# A nanobody against an archaeal SWIM-type domain protein

The target is a SWIM-type domain-containing protein from Archaea, or possibly one domain of it, and the binder is a nanobody (VHH). All structures and binding outcomes here come from calculation, and none has been measured.

Target sequence: MGLERMSQKAFKLVKQGRVVKMDNDRYEVVGDHGIYTVARNNAGKLHCTCQGFQTRGRCSHVVAVMIYEAERRRRRKKDVEEKWWNMGEF

Starting nanobody: QVQLVESGGGVVQAGGSLRLSCAASGSPISDYTVAWYRQAPGNVRRLVAAIIMDDGKTNYEDSVRGRFTISRDNAENTVSLQMNSLKPEDTAIYYCNVRRGIDGDRPPYQSWGQGTQVTVSS

Numbering runs sequentially along each chain, not by an antibody scheme.

The starting design uses all three CDRs and some framework. T33 in CDR1 and M53 and D54 in CDR2 hydrogen-bond to target Q16, at the end of a helix. CDR2 also covers target V30 with A50, I52 and N59. In the framework, the L47 backbone hydrogen-bonds to target E28, while R46 forms a salt bridge with that glutamate but lies near the like charge of target R26. In CDR3, R99 rests against target G17 and V20, G101 and D103 engage target K15, and I102 meets target E71.

## Round 1: I to M at position 102

Changing I to M at position 102, in CDR3, leaves predicted binding about the same. Methionine is longer and unbranched, but it leans on target E71 just as isoleucine does and finds no new partner. The starting design remains the parent.

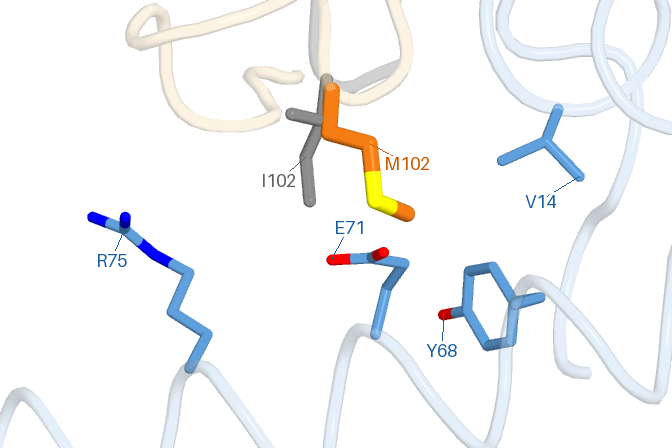
Position 102 changes from I (gray) to M (orange), with target V14, Y68, E71 and R75 in blue. Here and below, any dashes link polar atoms that lie close in one sampled model; the discussion ignores those that don't recur across predictions.

## Round 2: P to E at position 108

P to E at position 108, also in CDR3, is favored by the calculation. Proline only grazes target R75, whereas glutamate hydrogen-bonds to target Y68 and forms a salt bridge with R72. An acid plausibly suits this arginine-rich helix. Elsewhere, binder K57 pairs with target D32, while binder R46 loses its salt bridge and I52 eases off target Q16 and V30. This design becomes the parent.

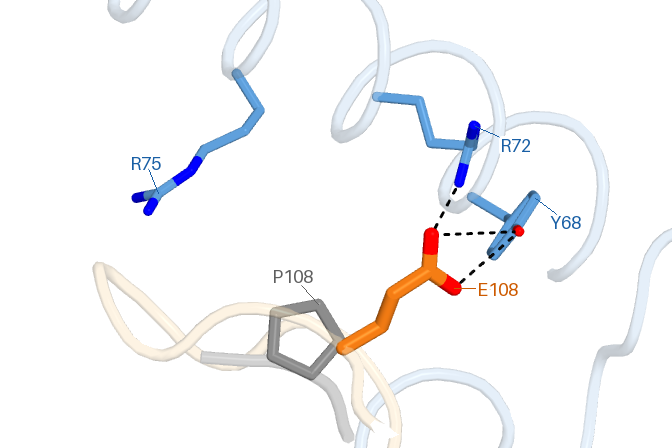
P to E at position 108, with target Y68, R72 and R75.

## Round 3: I to M at position 102

With E108 in place, I to M at position 102 gives a better predicted binder and is kept. The parent's isoleucine touches target E71 and R72; methionine extends along the helix to Y68 and R75 as well. Binder R106 also gains hydrogen bonds to target K15 and R75. Since the same change is neutral in round 1, E108 probably settles the loop where methionine's reach is useful.

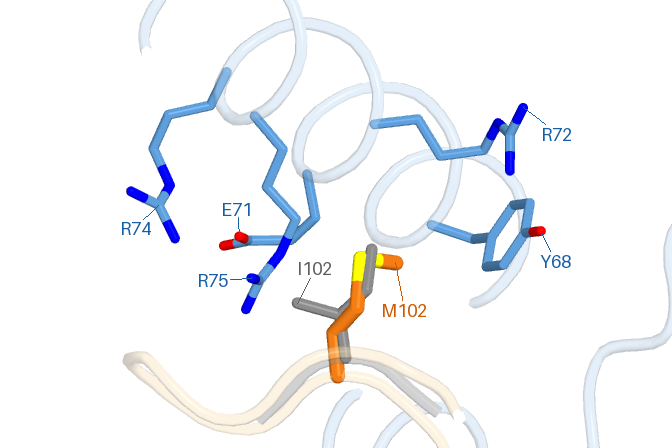
I to M at position 102, with target Y68, E71, R72, R74 and R75.

## Round 4: D to E at position 105

Going from D to E at position 105, in CDR3, is predicted to diminish binding. Both acids form a salt bridge with target K78, so the local contact does not explain the loss. Farther away, binder N59 trades target I35 for H33, and binder R46 approaches target R26. The parent keeps its aspartate.

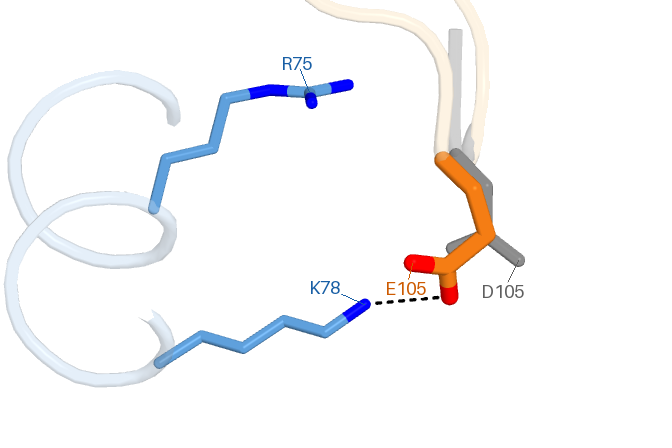
D to E at position 105, beside target R75 and K78.

## Round 5: D to Y at position 105

The calculation is indifferent to D to Y at position 105, and the parent stands. Tyrosine gives up the salt bridge to target K78 and merely brushes R75. Either the bridge matters little, or gains such as binder Y37 meeting target M22 offset it. Binder R46 nears target R26 here too, so that repulsion alone is unlikely to explain round 4.

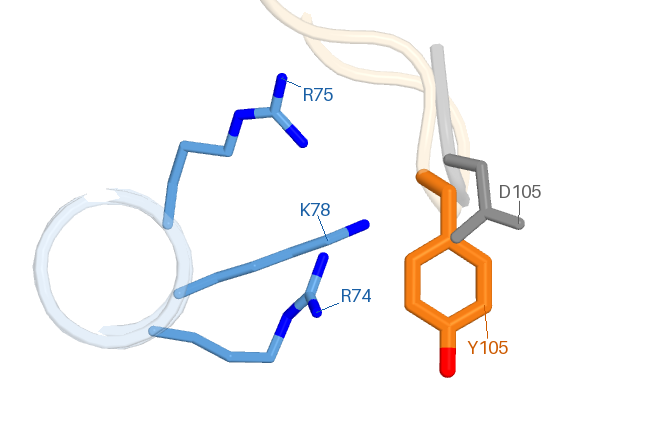
D to Y at position 105, with target R74, R75 and K78.

## Round 6: R to M at position 99

R to M at position 99, early in CDR3, is predicted to boost binding. Both side chains lie against target G17 and V20, where arginine has no salt bridge. Methionine likely supplies the same nonpolar contact without the cost of partly burying a charge. The framework also closes in, with Y37 meeting target M22 and E28, and V44 meeting target R26. M99 joins E108 and M102 in the parent.

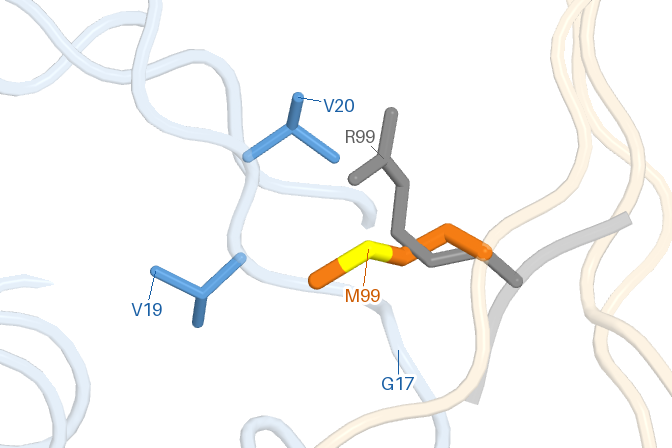
R to M at position 99, with target G17, V19 and V20.

## Round 7: D to G at position 54

In CDR2, D to G at position 54 makes a far poorer predicted binder and is dropped. Aspartate hydrogen-bonds to target Q16, while glycine holds no lasting contact. Binder I52, M53 and G101 also lose contacts with target V30, Q16 and K15, respectively. Removing a polar anchor and loosening the backbone may unsettle the whole patch.

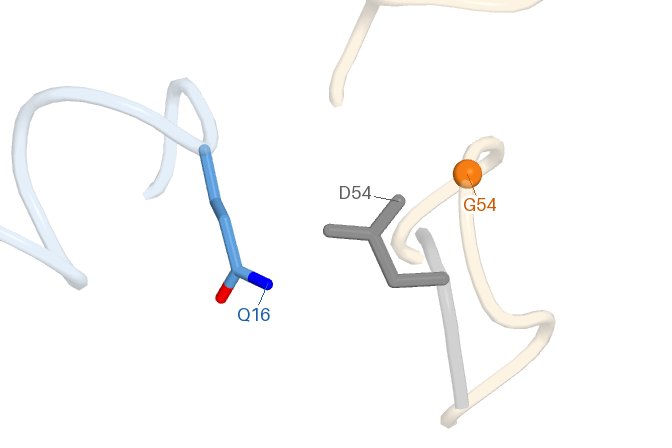
D to G at position 54, beside target Q16.

## Round 8: P to Q at position 107

Predicted binding hardly moves with P to Q at position 107. Either residue only skims target R75, suggesting a peripheral spot in CDR3. The binder's D105 backbone loses its hydrogen bond to R75 at no evident cost. The parent is unchanged.

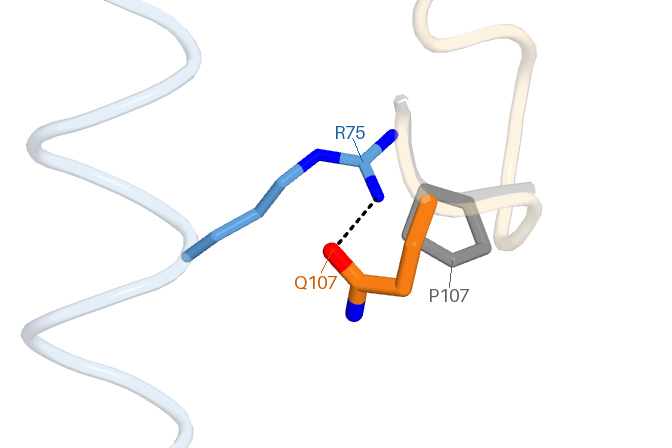
P to Q at position 107, beside target R75.

## Round 9: I to N at position 52

The calculation strongly disfavors I to N at position 52, in CDR2. Isoleucine sits against target R18 and V30, and the asparagine variant cannot be placed reliably on the target. There are no new contacts to read, but a polar amide is presumably a poor substitute for hydrocarbon beside a valine. I52 stays.

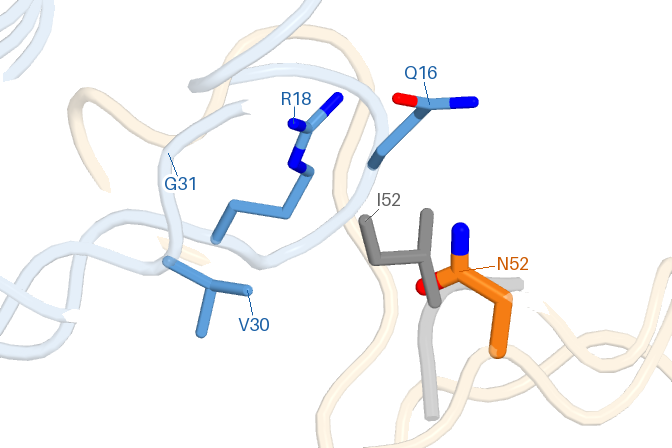
I to N at position 52, overlaid on the parent's pose, with target Q16, R18, V30 and G31.

## Round 10: M to F at position 102

M to F at position 102 yields a comparable predicted binder. The ring covers the same target residues as methionine, Y68, E71, R72 and R75, although binder I52 and M53 lose some packing. This stretch of helix seems to accept either large nonpolar side chain. The parent retains methionine.

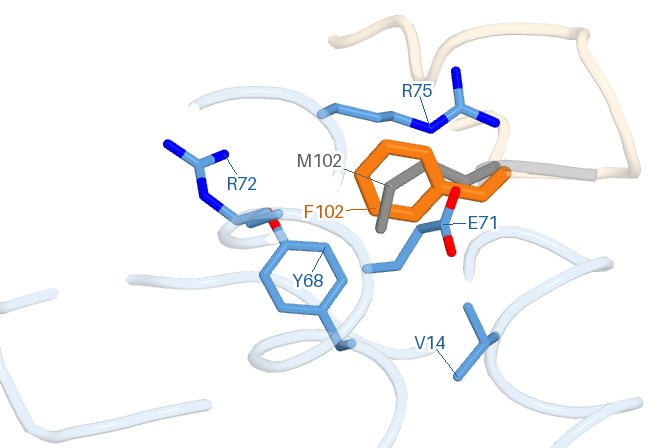
M to F at position 102, with target V14, Y68, E71, R72 and R75.

## Round 11: M to F at position 99

M to F at position 99 is predicted to diminish binding sharply and is not kept. Methionine fits against target G17 and V20, but with phenylalanine no dependable binding mode emerges. Arginine and methionine are both flexible and both fit here, so the likely problem is the ring's width and rigidity.

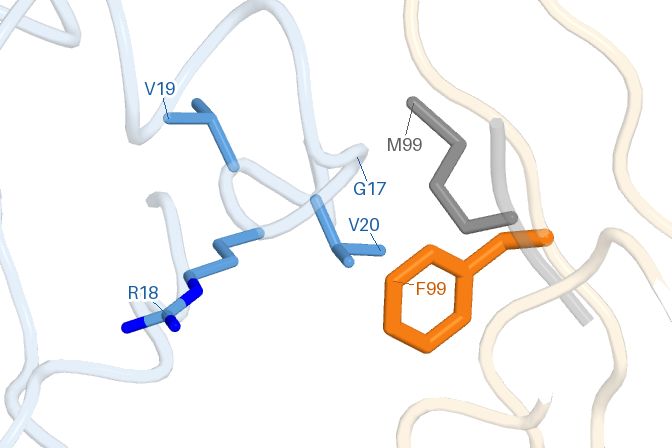
M to F at position 99, with target G17, R18, V19 and V20.

## Round 12: T to P at position 33

T to P at position 33, in CDR1, is heavily disfavored by the calculation. Threonine hydrogen-bonds to the backbone of target Q16; proline cannot donate such a bond and makes only glancing contact with Q16 and G17. Binder L47 and M99 gain contact with target V30, but binder I52 leaves it, and framework contacts to target E28 are lost. The parent keeps threonine.

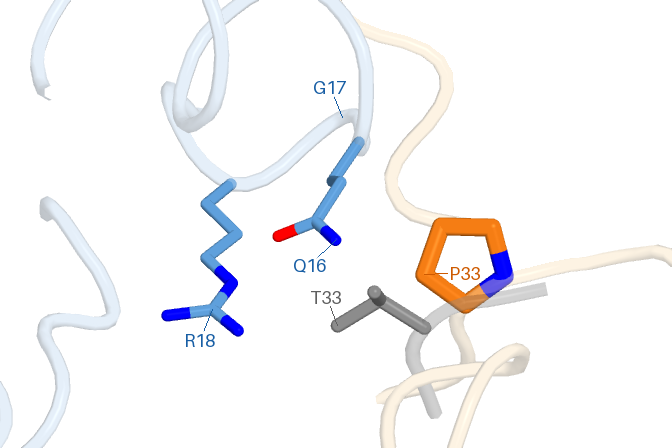
T to P at position 33, with target Q16, G17 and R18.

## Round 13: T to Q at position 33

With T to Q at position 33, the design is a much poorer predicted binder and is set aside. Its position on the target is uncertain. Glutamine can donate a hydrogen bond, but it may be too long to meet the target's Q16 backbone as threonine does.

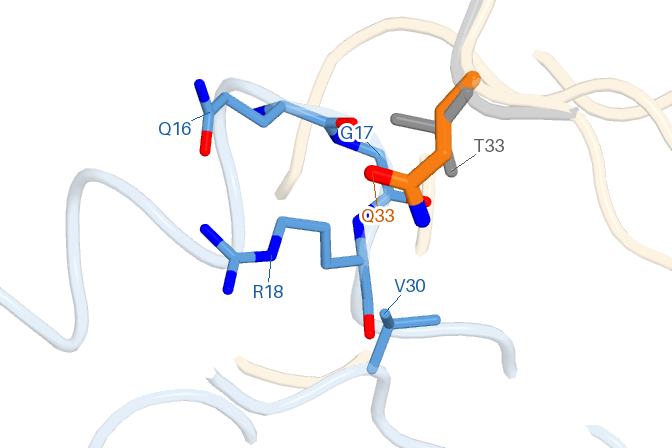
T to Q at position 33, overlaid on the parent's pose, with target Q16, G17, R18 and V30.

## Round 14: E to D at position 108

Shortening E to D at position 108 has little effect on predicted binding. Aspartate keeps the salt bridge to target R72 but loses both the hydrogen bond and the packing with Y68. That points to the charge pair as the more important interaction. E108 remains in the parent.

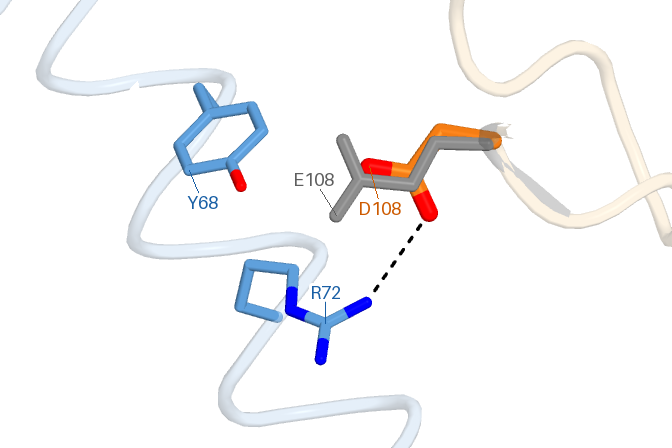
E to D at position 108, with target Y68 and R72.

## Round 15: D to H at position 103

D to H at position 103, in CDR3, is neither favored nor disfavored by the calculation. Histidine still lies along target K15 but lacks aspartate's salt bridge, and the binder's D105 backbone lets go of target R75. Charge pairing appears dispensable here. The change is not carried forward.

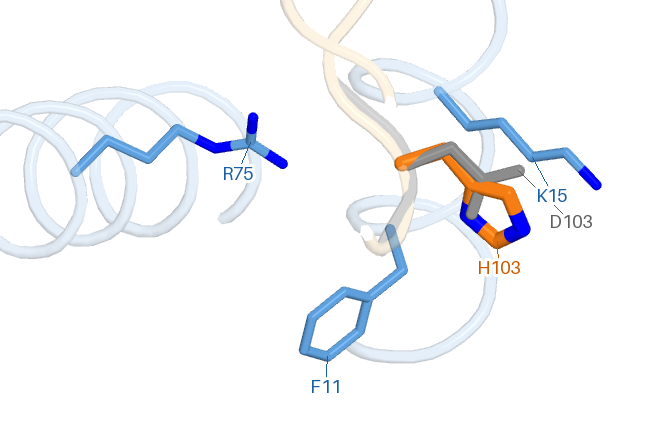
D to H at position 103, with target F11, K15 and R75.

## Round 16: G to A at position 104

Changing G to A at position 104 produces a poorer predicted binder, so glycine stays. Its backbone hydrogen-bonds to target R75, whereas alanine has no persistent contact. Binder M99 shifts from target G17 toward R18 and V19, and framework contacts to target E28 are lost. CDR3 may need a backbone conformation that glycine adopts more easily.

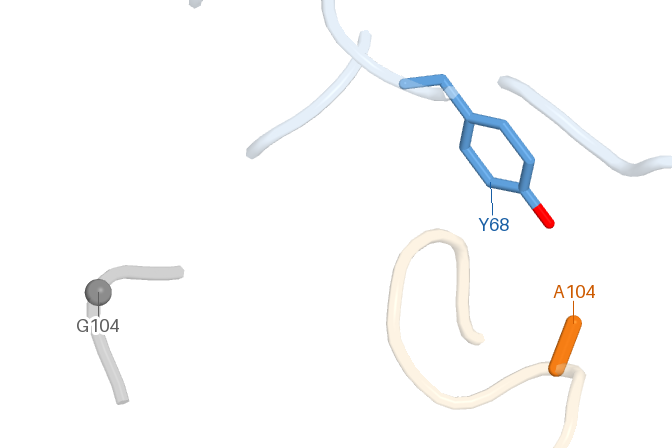
G to A at position 104, with the parent overlaid on the new pose and target Y68 drawn.

## Round 17: T to V at position 33

T to V at position 33 is predicted to diminish binding greatly, and the parent stands. The variant finds no convincing placement. Valine is nearly threonine's shape, with a methyl replacing the hydroxyl, so this is the clearest suggestion that the hydrogen bond to the target's Q16 backbone matters.

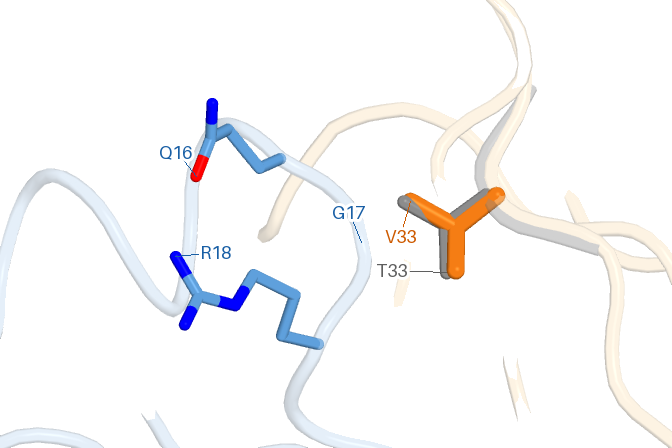
T to V at position 33, overlaid on the parent's pose, with target Q16, G17 and R18.

## Round 18: Q to S at position 110

Late in CDR3, Q to S at position 110 is strongly disfavored by the calculation. Glutamine scarcely reaches target V20 and serine makes no stable contact, a difference too small to explain the result. Binder I52, M53 and G101 lose contacts with target V30, Q16 and K15, so glutamine may support the pose indirectly. It is retained.

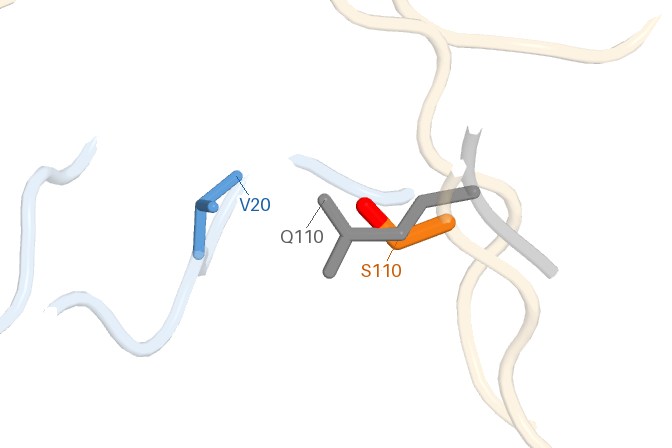
Q to S at position 110, beside target V20.

## Round 19: R to S at position 100

R to S at position 100, in CDR3, gives a far poorer predicted binder and is discarded. Arginine lightly touches target K15 and G17, and serine only G17. Binder T33 and M102 gain hydrogen bonds to the target backbone, while L47, I52 and M53 lose contacts with target E28, V30 and Q16. Arginine perhaps helps shape the loop, since its own contacts explain little.

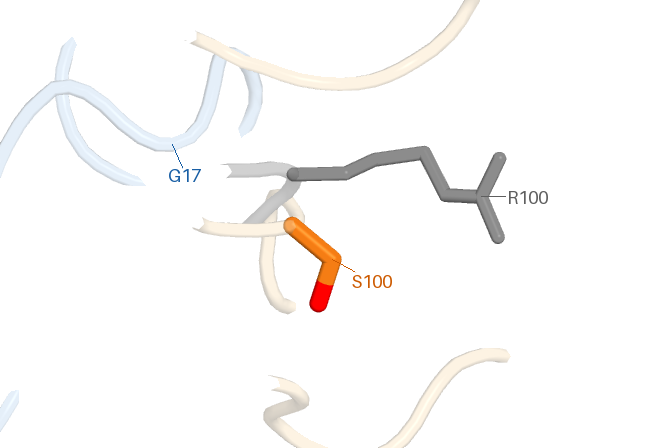
R to S at position 100, beside target G17.

## The final design

The best design is the parent from round 6, a far better predicted binder than the start, with a confidently modelled interface. It carries P to E at position 108, I to M at position 102 and R to M at position 99.

Final nanobody: QVQLVESGGGVVQAGGSLRLSCAASGSPISDYTVAWYRQAPGNVRRLVAAIIMDDGKTNYEDSVRGRFTISRDNAENTVSLQMNSLKPEDTAIYYCNVMRGMDGDRPEYQSWGQGTQVTVSS

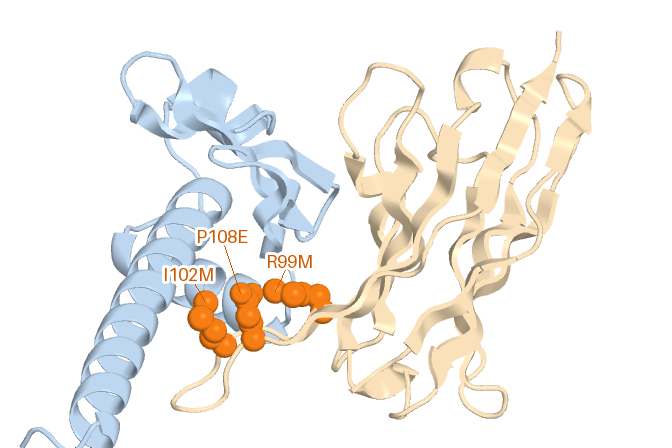
The final complex, with the target pale blue, the binder pale orange and the side chains that differ from the start as orange spheres.

## What this target wants from a binder

Around target Q16 and V30, the predictions favor a precise fit: a small hydroxyl side chain at binder position 33, a hydrogen-bonding aspartate at 54 and a hydrophobic residue at 52. Against target G17 and V20, they favor a flexible, uncharged side chain at 99. Framework Y37, V44, R45 and L47 extend the modelled interface across the target's strands, though no round tests them.

Along the target helix from Y68 to R75, the calculation allows more variety. It favors an acid at binder position 108 to pair with target R72 and, with E108 present, methionine or phenylalanine at 102. The salt bridges from binder positions 103 and 105 appear optional.

The changes to avoid, by these predictions, are proline, glutamine or valine at 33, a polar amide at 52, glycine at 54, a bulky ring at 99 and glutamate at 105. Binder R100, G104 and Q110 are also best kept: they offer the target little or no side-chain contact, yet the replacement tried at each lowers predicted binding.